# Substitutions in a minibinder against NADH-quinone oxidoreductase subunit E 2

A loop tyrosine, set among three phenylalanines, marked the binding site on the target, bacterial NADH-quinone oxidoreductase subunit E 2.

Target sequence: MGAFKIQECHKKTIADICTYYKNEPGNLIKILYSAQREFGYLPEDVQREVARILNISVAKVYGVVSFYSFFTMTPKGKYPISVCMGTACYVRGAEKVLDELKSQLNIKVGGVTEDGKFSLDCLRCVGACGLAPVMLIGEKVYGRLEASKIKEILDSYE

Starting 77-residue binder: SDDERDRRILAVLERIDRRLFNRGMRYVRILADPGVSGARRRRLERELAITKRRGTRVLRMMIVVWPRMEARRRAAQ

Folding the sequences together gives this model.
């Protein structure tokens, strides 16, 4: 439910944006800017479609999206939460942290809480700073996470 | 002309942006190693944060310049 599901009309919009920029990988930032204006954010399915059309790796697109704080991969709550699900974090239990966040917030990945306070997304290794398991809330990096600490961290936000 | 000036500004911004992005990705690759710890990790995390902030500032300048260039081209057609 919480994840964006790409439709054919979305694929046409993405294709039109890419065509406007000559389908050139050198215009990736401009393409992503335009896509974010159209969709409000850059979900994984949009990133994959851009990568497909430009014939570049999804990892390249993700690297750009995650480097600039201007781009967002999920609808944003007031305090956007990003959980690192890169290989190192996965091995060290990021899934348990993610499950606790889903439970505490009563949302799925890609969702926003009913009050708009938090949003939840997954972040790949690119742009993650850290000590696995890692999450970001806004600009704040939380490393060495334990599921037991999640409630305390969330309660610190107004 | 306004278009020529904007092209020059954008070219400079794109060069700066590429350097910052490449630097940031180097920091990310180093930090992906859990063996990097302690003071070294904290220092690299600060350097990455600075690099990302600078990169985002450069991007915000670029998004002022290139859309107005495109608007002029659209109006001329």
């Amino acid at each position: 439910m919480g994840a964006f599901k790409i439709q054919e009309c979305h694929k046409k919009t993405i294709a039109d944006i890419c065509t406007y920029y000559k389908n050139e990988p050198g215009n990736l930032i401009k393409i992503l800017y335009s896509a974010q204006r159209e969709f409000g954010y850059l979900p994984e399915d949009v990133q994959r479609e851009v990568a497909r059309i430009l014939n570049i790796s999804v990892a390249k697109v993700y690297g750009v999206v995650s480097f600039y704080s201007f781009f967002t991969m999920t609808p944003k709550g007031k305090y956007p939460i990003s959980v690192c699900m890169g290989t190192a974090c996965y091995v060290r239990g990021a899934e348990k942290v993610l499950d606790e966040l889903k439970s505490q917030l009563n949302i799925k990945v890609g969702g926003v809480t009913e009050d708009g306070k938090f949003s939840l997304d997954c972040l790949r290794c690119v742009g993650a700073c850290g000590l696995a398991p890692v999450m970001l809330i806004g600009e704040k990096v939380y490393g060495r996470l334990e599921a037991s600490k999640i409630k305390e961290i969330l309660d610190s936000y107004e | 002309s306004d278009d020529e000036r904007d092209r020059r500004i954008l070219a400079v911004l794109e060069r700066i942006d590429r350097r910052l992005f490449n630097r940031g990705m180097r920091y990310v690759r180093i930090l992906a190693d859990p063996g990097v710890s302690g003071a070294r990790r904290r220092r690299l995390e600060r350097e990455l944060a600075i690099t990302k902030r600078r990169g985002t500032r450069v991007l915000r300048m670029m998004i002022v310049v290139w859309p107005r260039m495109e608007a002029r081209r659209r109006a001329a057609q």

All structures and binding changes here were computed, not measured.

In the starting model, binder helix 1 offered a hydrogen bond from D17 to that tyrosine, target Y68, and rested F21 against target V64, F67 and Y68. Helix 2 ran from target F67 past F70 to Y33 and Y20. Each trial altered the best design so far, called the reference.

## Trial 1: E14L and L59M

E to L at position 14 with L to M at position 59 gave a far poorer predicted binder. Binder L59 had nestled against target Y68, F70 and F71, while binder E14 grazed target K30. The variant could not be placed reliably. Flexible methionine may have suited those rings less well, though neither substitution was tested alone.

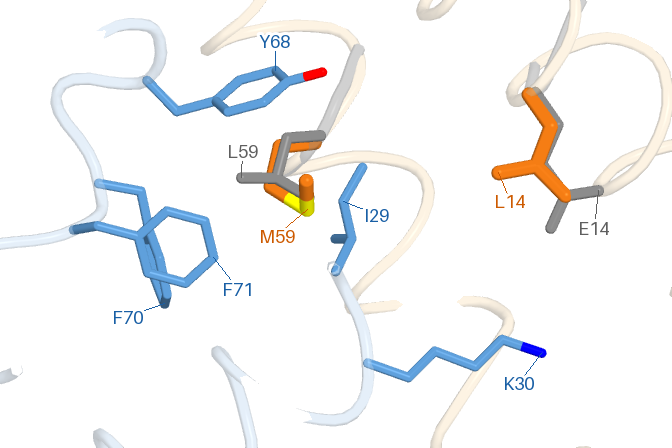
L59M and E14L overlaid on the reference pose, with old side chains gray, new ones orange, and target I29, K30, Y68, F70 and F71 blue. Throughout, dashed lines are the polar contacts of just the one model drawn; only those that persist from model to model count as bonds in the text.

## Trial 2: R41G and L48I

R to G at position 41 and L to I at position 48 were expected to hurt greatly. Neither original residue had consistently touched the target, so contacts offered no explanation. Both replacements favor helices less and may have destabilized helix 2.

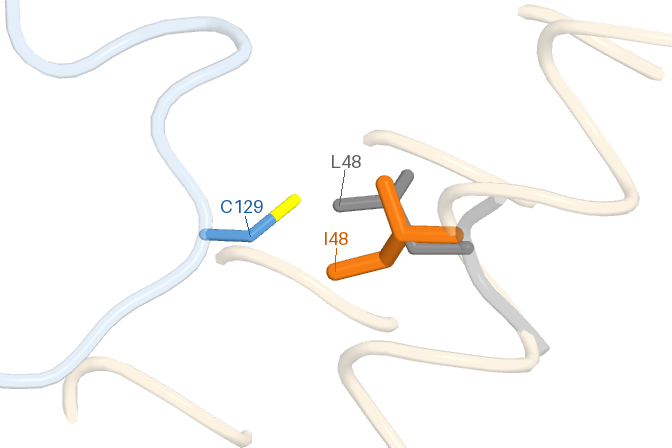
L48I overlaid on the reference pose, near target C129.

## Trial 3: R41M and L59N

With R to M at position 41 and L to N at position 59, the design was predicted to bind far worse. Of the two, only L59 had engaged the target. No dependable pose emerged, but burying polar asparagine among aromatic rings would plausibly be costly.

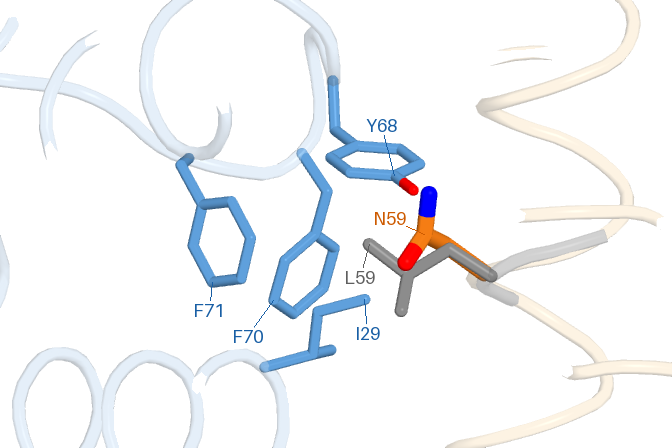
L59N overlaid on the reference pose, near target I29, Y68, F70 and F71.

## Trial 4: K52I and E70D

K to I at position 52 plus E to D at position 70 was predicted to be very harmful. Binder K52 had leaned on target F67, and binder E70 had met target Y20 and hydrogen-bonded to Y21. The shorter replacements may have lacked reach, although their placement was uncertain.

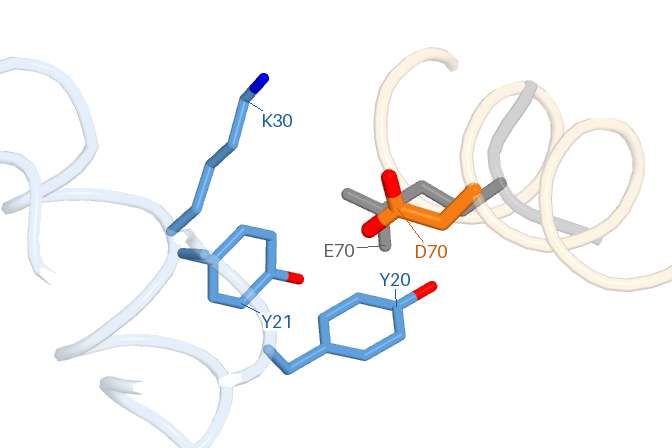
E70D overlaid on the reference pose, near target Y20, Y21 and K30.

## Trial 5: L31E and R41W

L to E at position 31 and R to W at position 41 made a much poorer predicted binder. Neither position had held a stable target contact, and the variant docked unconvincingly, leaving the cause unclear.

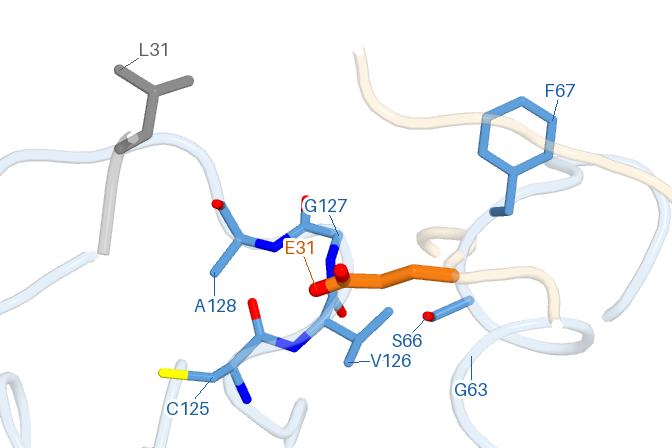
L31E overlaid on the reference pose, near target G63, S66, F67 and C125 through A128.

## Trial 6: I30L and I63P

I to L at position 30 with I to P at position 63 was expected to hurt badly. Binder I30 had no regular partner, whereas I63 had lain against target Y33 and F70. Proline disrupts helical hydrogen bonding, making it the likelier reason that no reliable pose was found.

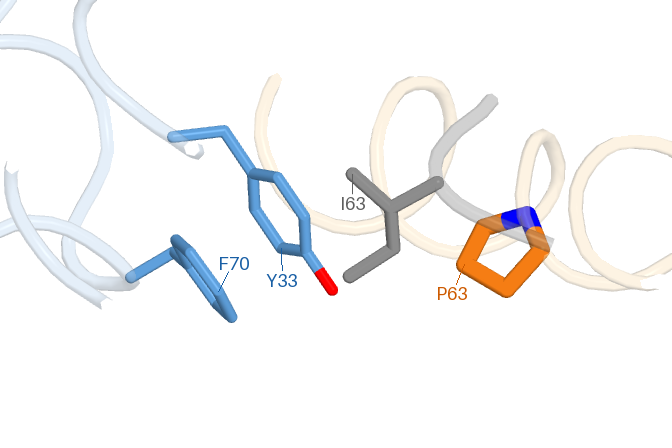
I63P overlaid on the reference pose, near target Y33 and F70.

## Trial 7: E14Y and L59A

After E to Y at position 14 and L to A at position 59, the design was predicted to bind worse. Its pose was uncertain, but alanine probably could not fill leucine's space against target Y68, F70 and F71. The tyrosine, replacing a light touch on target K30, may also have mattered.

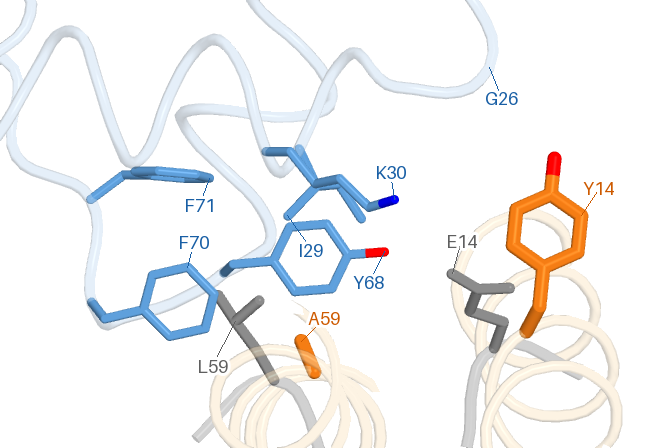
L59A and E14Y with target G26, I29, K30, Y68, F70 and F71.

## Trial 8: E14S and M25R

E to S at position 14 and M to R at position 25 were predicted to be harmful. Binder M25 had rested on target F67, and binder E14 had brushed target K30. Without a trustworthy new pose, the loss could not be assigned to either substitution.

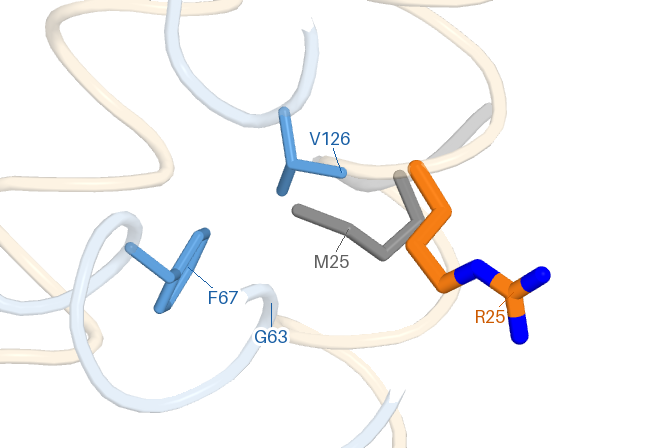
M25R overlaid on the reference pose, near target G63, F67 and V126.

## Trial 9: R19A and P67D

R to A at position 19 with P to D at position 67 produced a far better predicted binder. Neither old residue had a lasting target contact, nor did A19. On helix 2, however, D67 lay against target Y33, hydrogen-bonded to it and formed a salt bridge with target R37. Meanwhile, binder E70 lost its hydrogen bond to target Y21.

A carboxylate complements both a tyrosine hydroxyl and a positive arginine, and removing proline may also have steadied the helix. These were plausible contributions, though A19's share was not isolated. Both substitutions entered the reference.

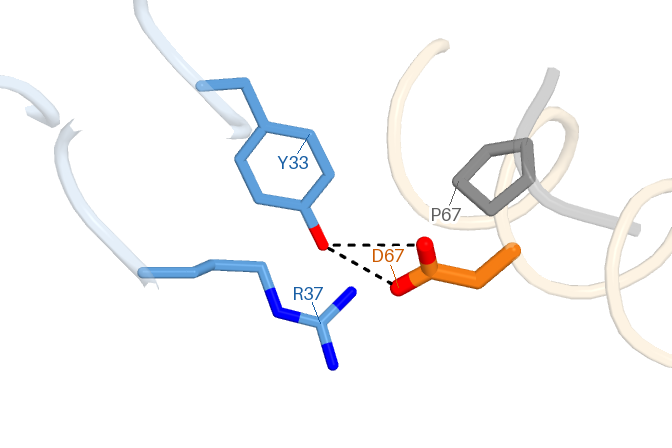
P67D with target Y33 and R37.

## Trial 10: D17M and E70K

D to M at position 17 and E to K at position 70 were expected to hurt severely. Binder E70 now only skimmed target Y20, while binder D17 still hydrogen-bonded to target Y68. Methionine is a poor substitute for that acceptor, which may explain why the variant found no convincing pose.

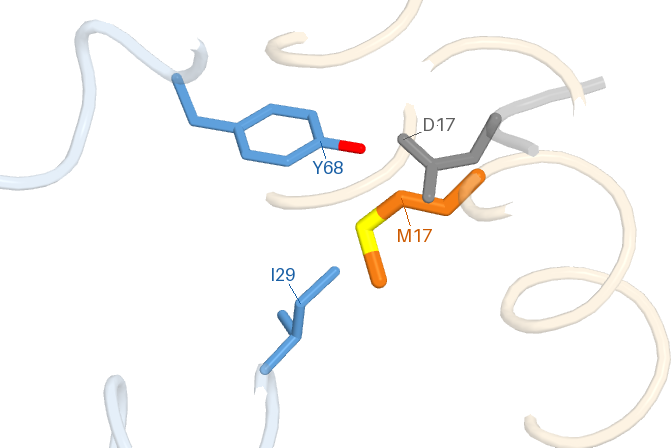
D17M with target I29 and Y68.

## Trial 11: I30L and G38S

I to L at position 30 with G to S at position 38 was predicted to be helpful. Neither position engaged the target steadily before or after, so contacts did not explain the gain. Replacing glycine might have stiffened helix 2. Both substitutions were carried into the new reference.

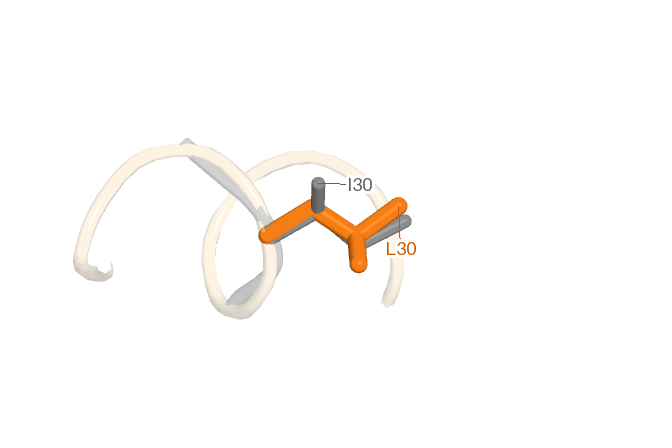
I30L, with no target residue close enough to draw.

## Trial 12: D3N and E45R

D to N at position 3 and E to R at position 45 were predicted to be harmless but no help. These positions, one on each helix, stayed out of steady target contact, perhaps explaining why the charge shift was tolerated. The reference stood.

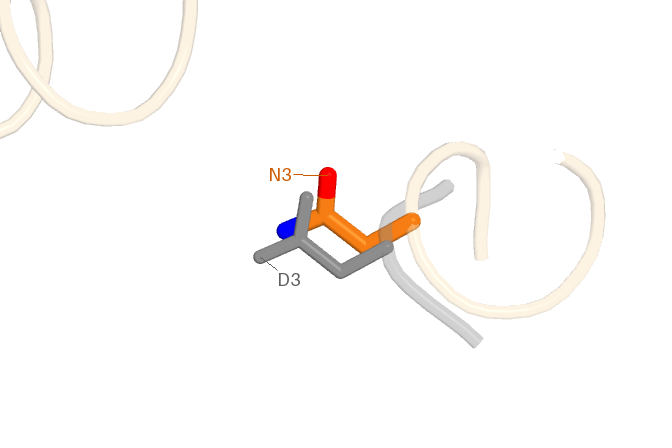
D3N, with no target residue nearby.

## Trial 13: V28L and R40E

With V to L at position 28 and R to E at position 40, the design was predicted to bind about as well. Neither the larger side chain nor the reversed charge made or broke a persistent target contact, and neither was kept.

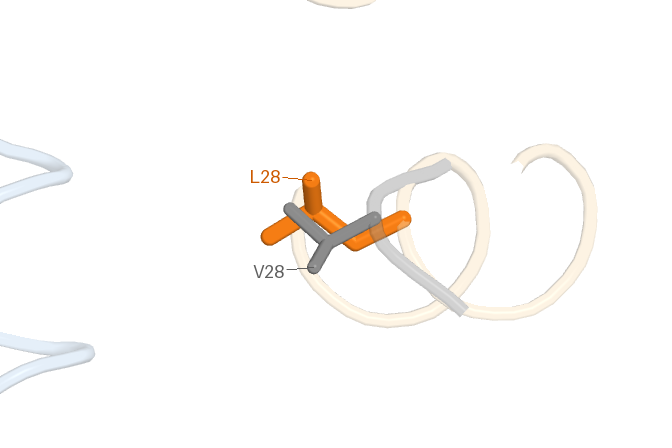
V28L, with no target residue within drawing range.

## Trial 14: L20I and M25R

L to I at position 20 plus M to R at position 25 was expected neither to help nor to hurt. On helix 1, R25 gave up methionine's contact with target F67, while binder I20 settled on that ring, which L20 had only grazed. One contact may have compensated for the other, or M25 was dispensable and the loss in trial 8 arose from position 14. The reference was unchanged.

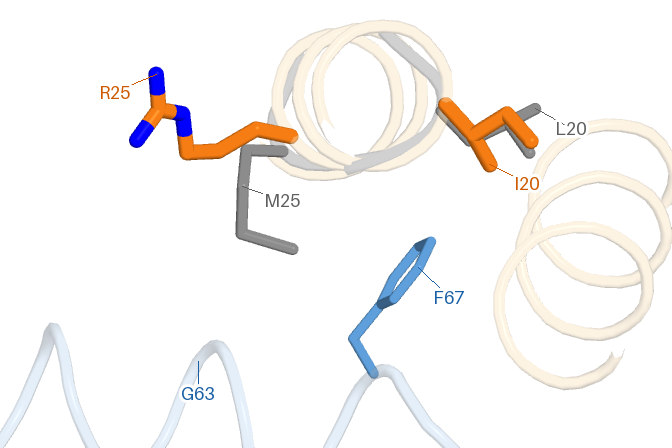
L20I and M25R with target G63 and F67.

## Trial 15: F21M and W66F

F to M at position 21 and W to F at position 66 yielded a far poorer predicted binder. Binder F21 had covered target G63, V64, F67 and Y68, and binder W66 had spanned target I29, K30 and Y33. The new pose was unreliable, but smaller side chains probably covered these patches less fully.

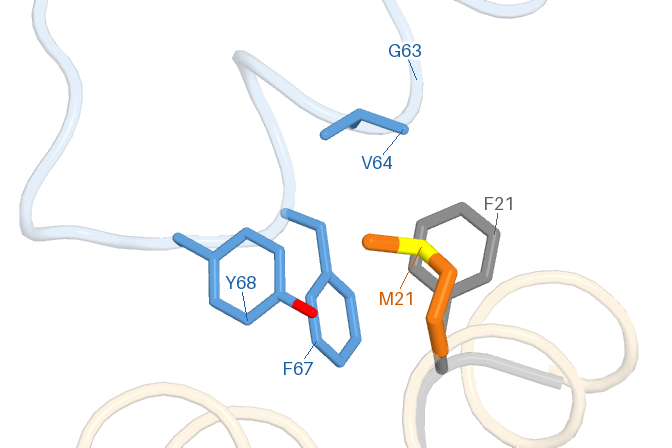
F21M with target G63, V64, F67 and Y68.

## Trial 16: G55F and R60Y

G to F at position 55 with R to Y at position 60 was predicted to be very harmful. Binder G55 had sat just against target F67 and Y68, and binder R60 against target F70. No clear pose emerged. A ring in glycine's place may have crowded the interface, and tyrosine may not have reproduced arginine's packing.

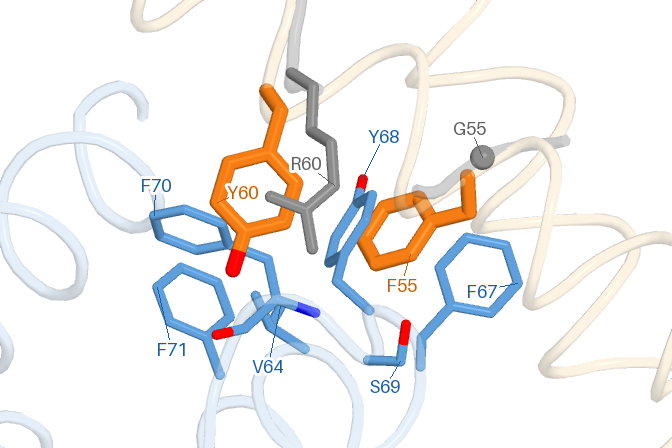
G55F and R60Y overlaid on the reference pose, near target V64 and F67 through F71.

## Trial 17: D17H and L20K

Given D to H at position 17 and L to K at position 20, the design was predicted to bind much worse. Its placement was doubtful. Histidine may have disrupted the hydrogen bond to target Y68, while lysine would have brought charge beside hydrophobic target F67.

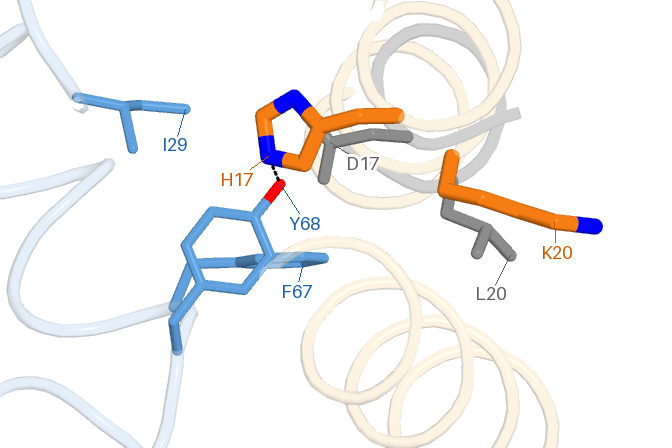
D17H and L20K with target I29, F67 and Y68.

## The design and its target

The best design came from trial 11 and was a far better predicted binder than the start. It carried A19, L30, S38 and D67.

Final sequence: SDDERDRRILAVLERIDRALFNRGMRYVRLLADPGVSSARRRRLERELAITKRRGTRVLRMMIVVWDRMEARRRAAQ

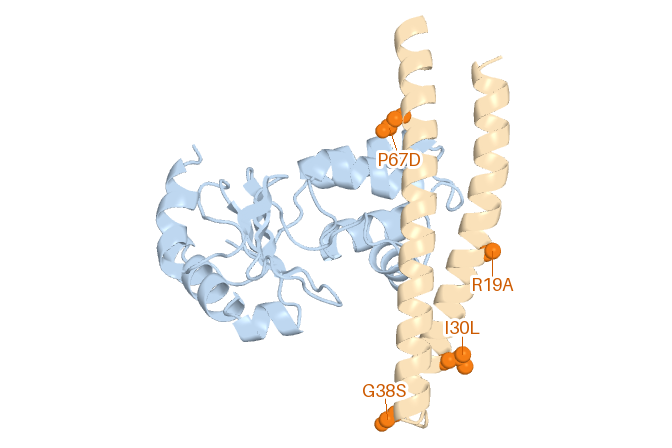
The final complex, with the target pale blue, the binder pale orange and substituted side chains as orange spheres.

The predictions favored hydrophobic coverage of the target's aromatic surface: binder F21 over target F67 and Y68, binder L59 against target Y68, F70 and F71, and binder I63 and W66 beside target Y33. Binder T51, K52 and R60 added packing, and T56 hydrogen-bonded to the backbone of target S69. The favored design also placed two aspartates, binder D17 at target Y68 and binder D67 at target Y33 and R37.

Because substitutions came in pairs, advice on single positions remained an inference. The predictions argued against replacing binder D17 or L59, shrinking the aromatics at 21 and 66, adding bulk at 55, or putting proline in the contacting stretch of helix 2.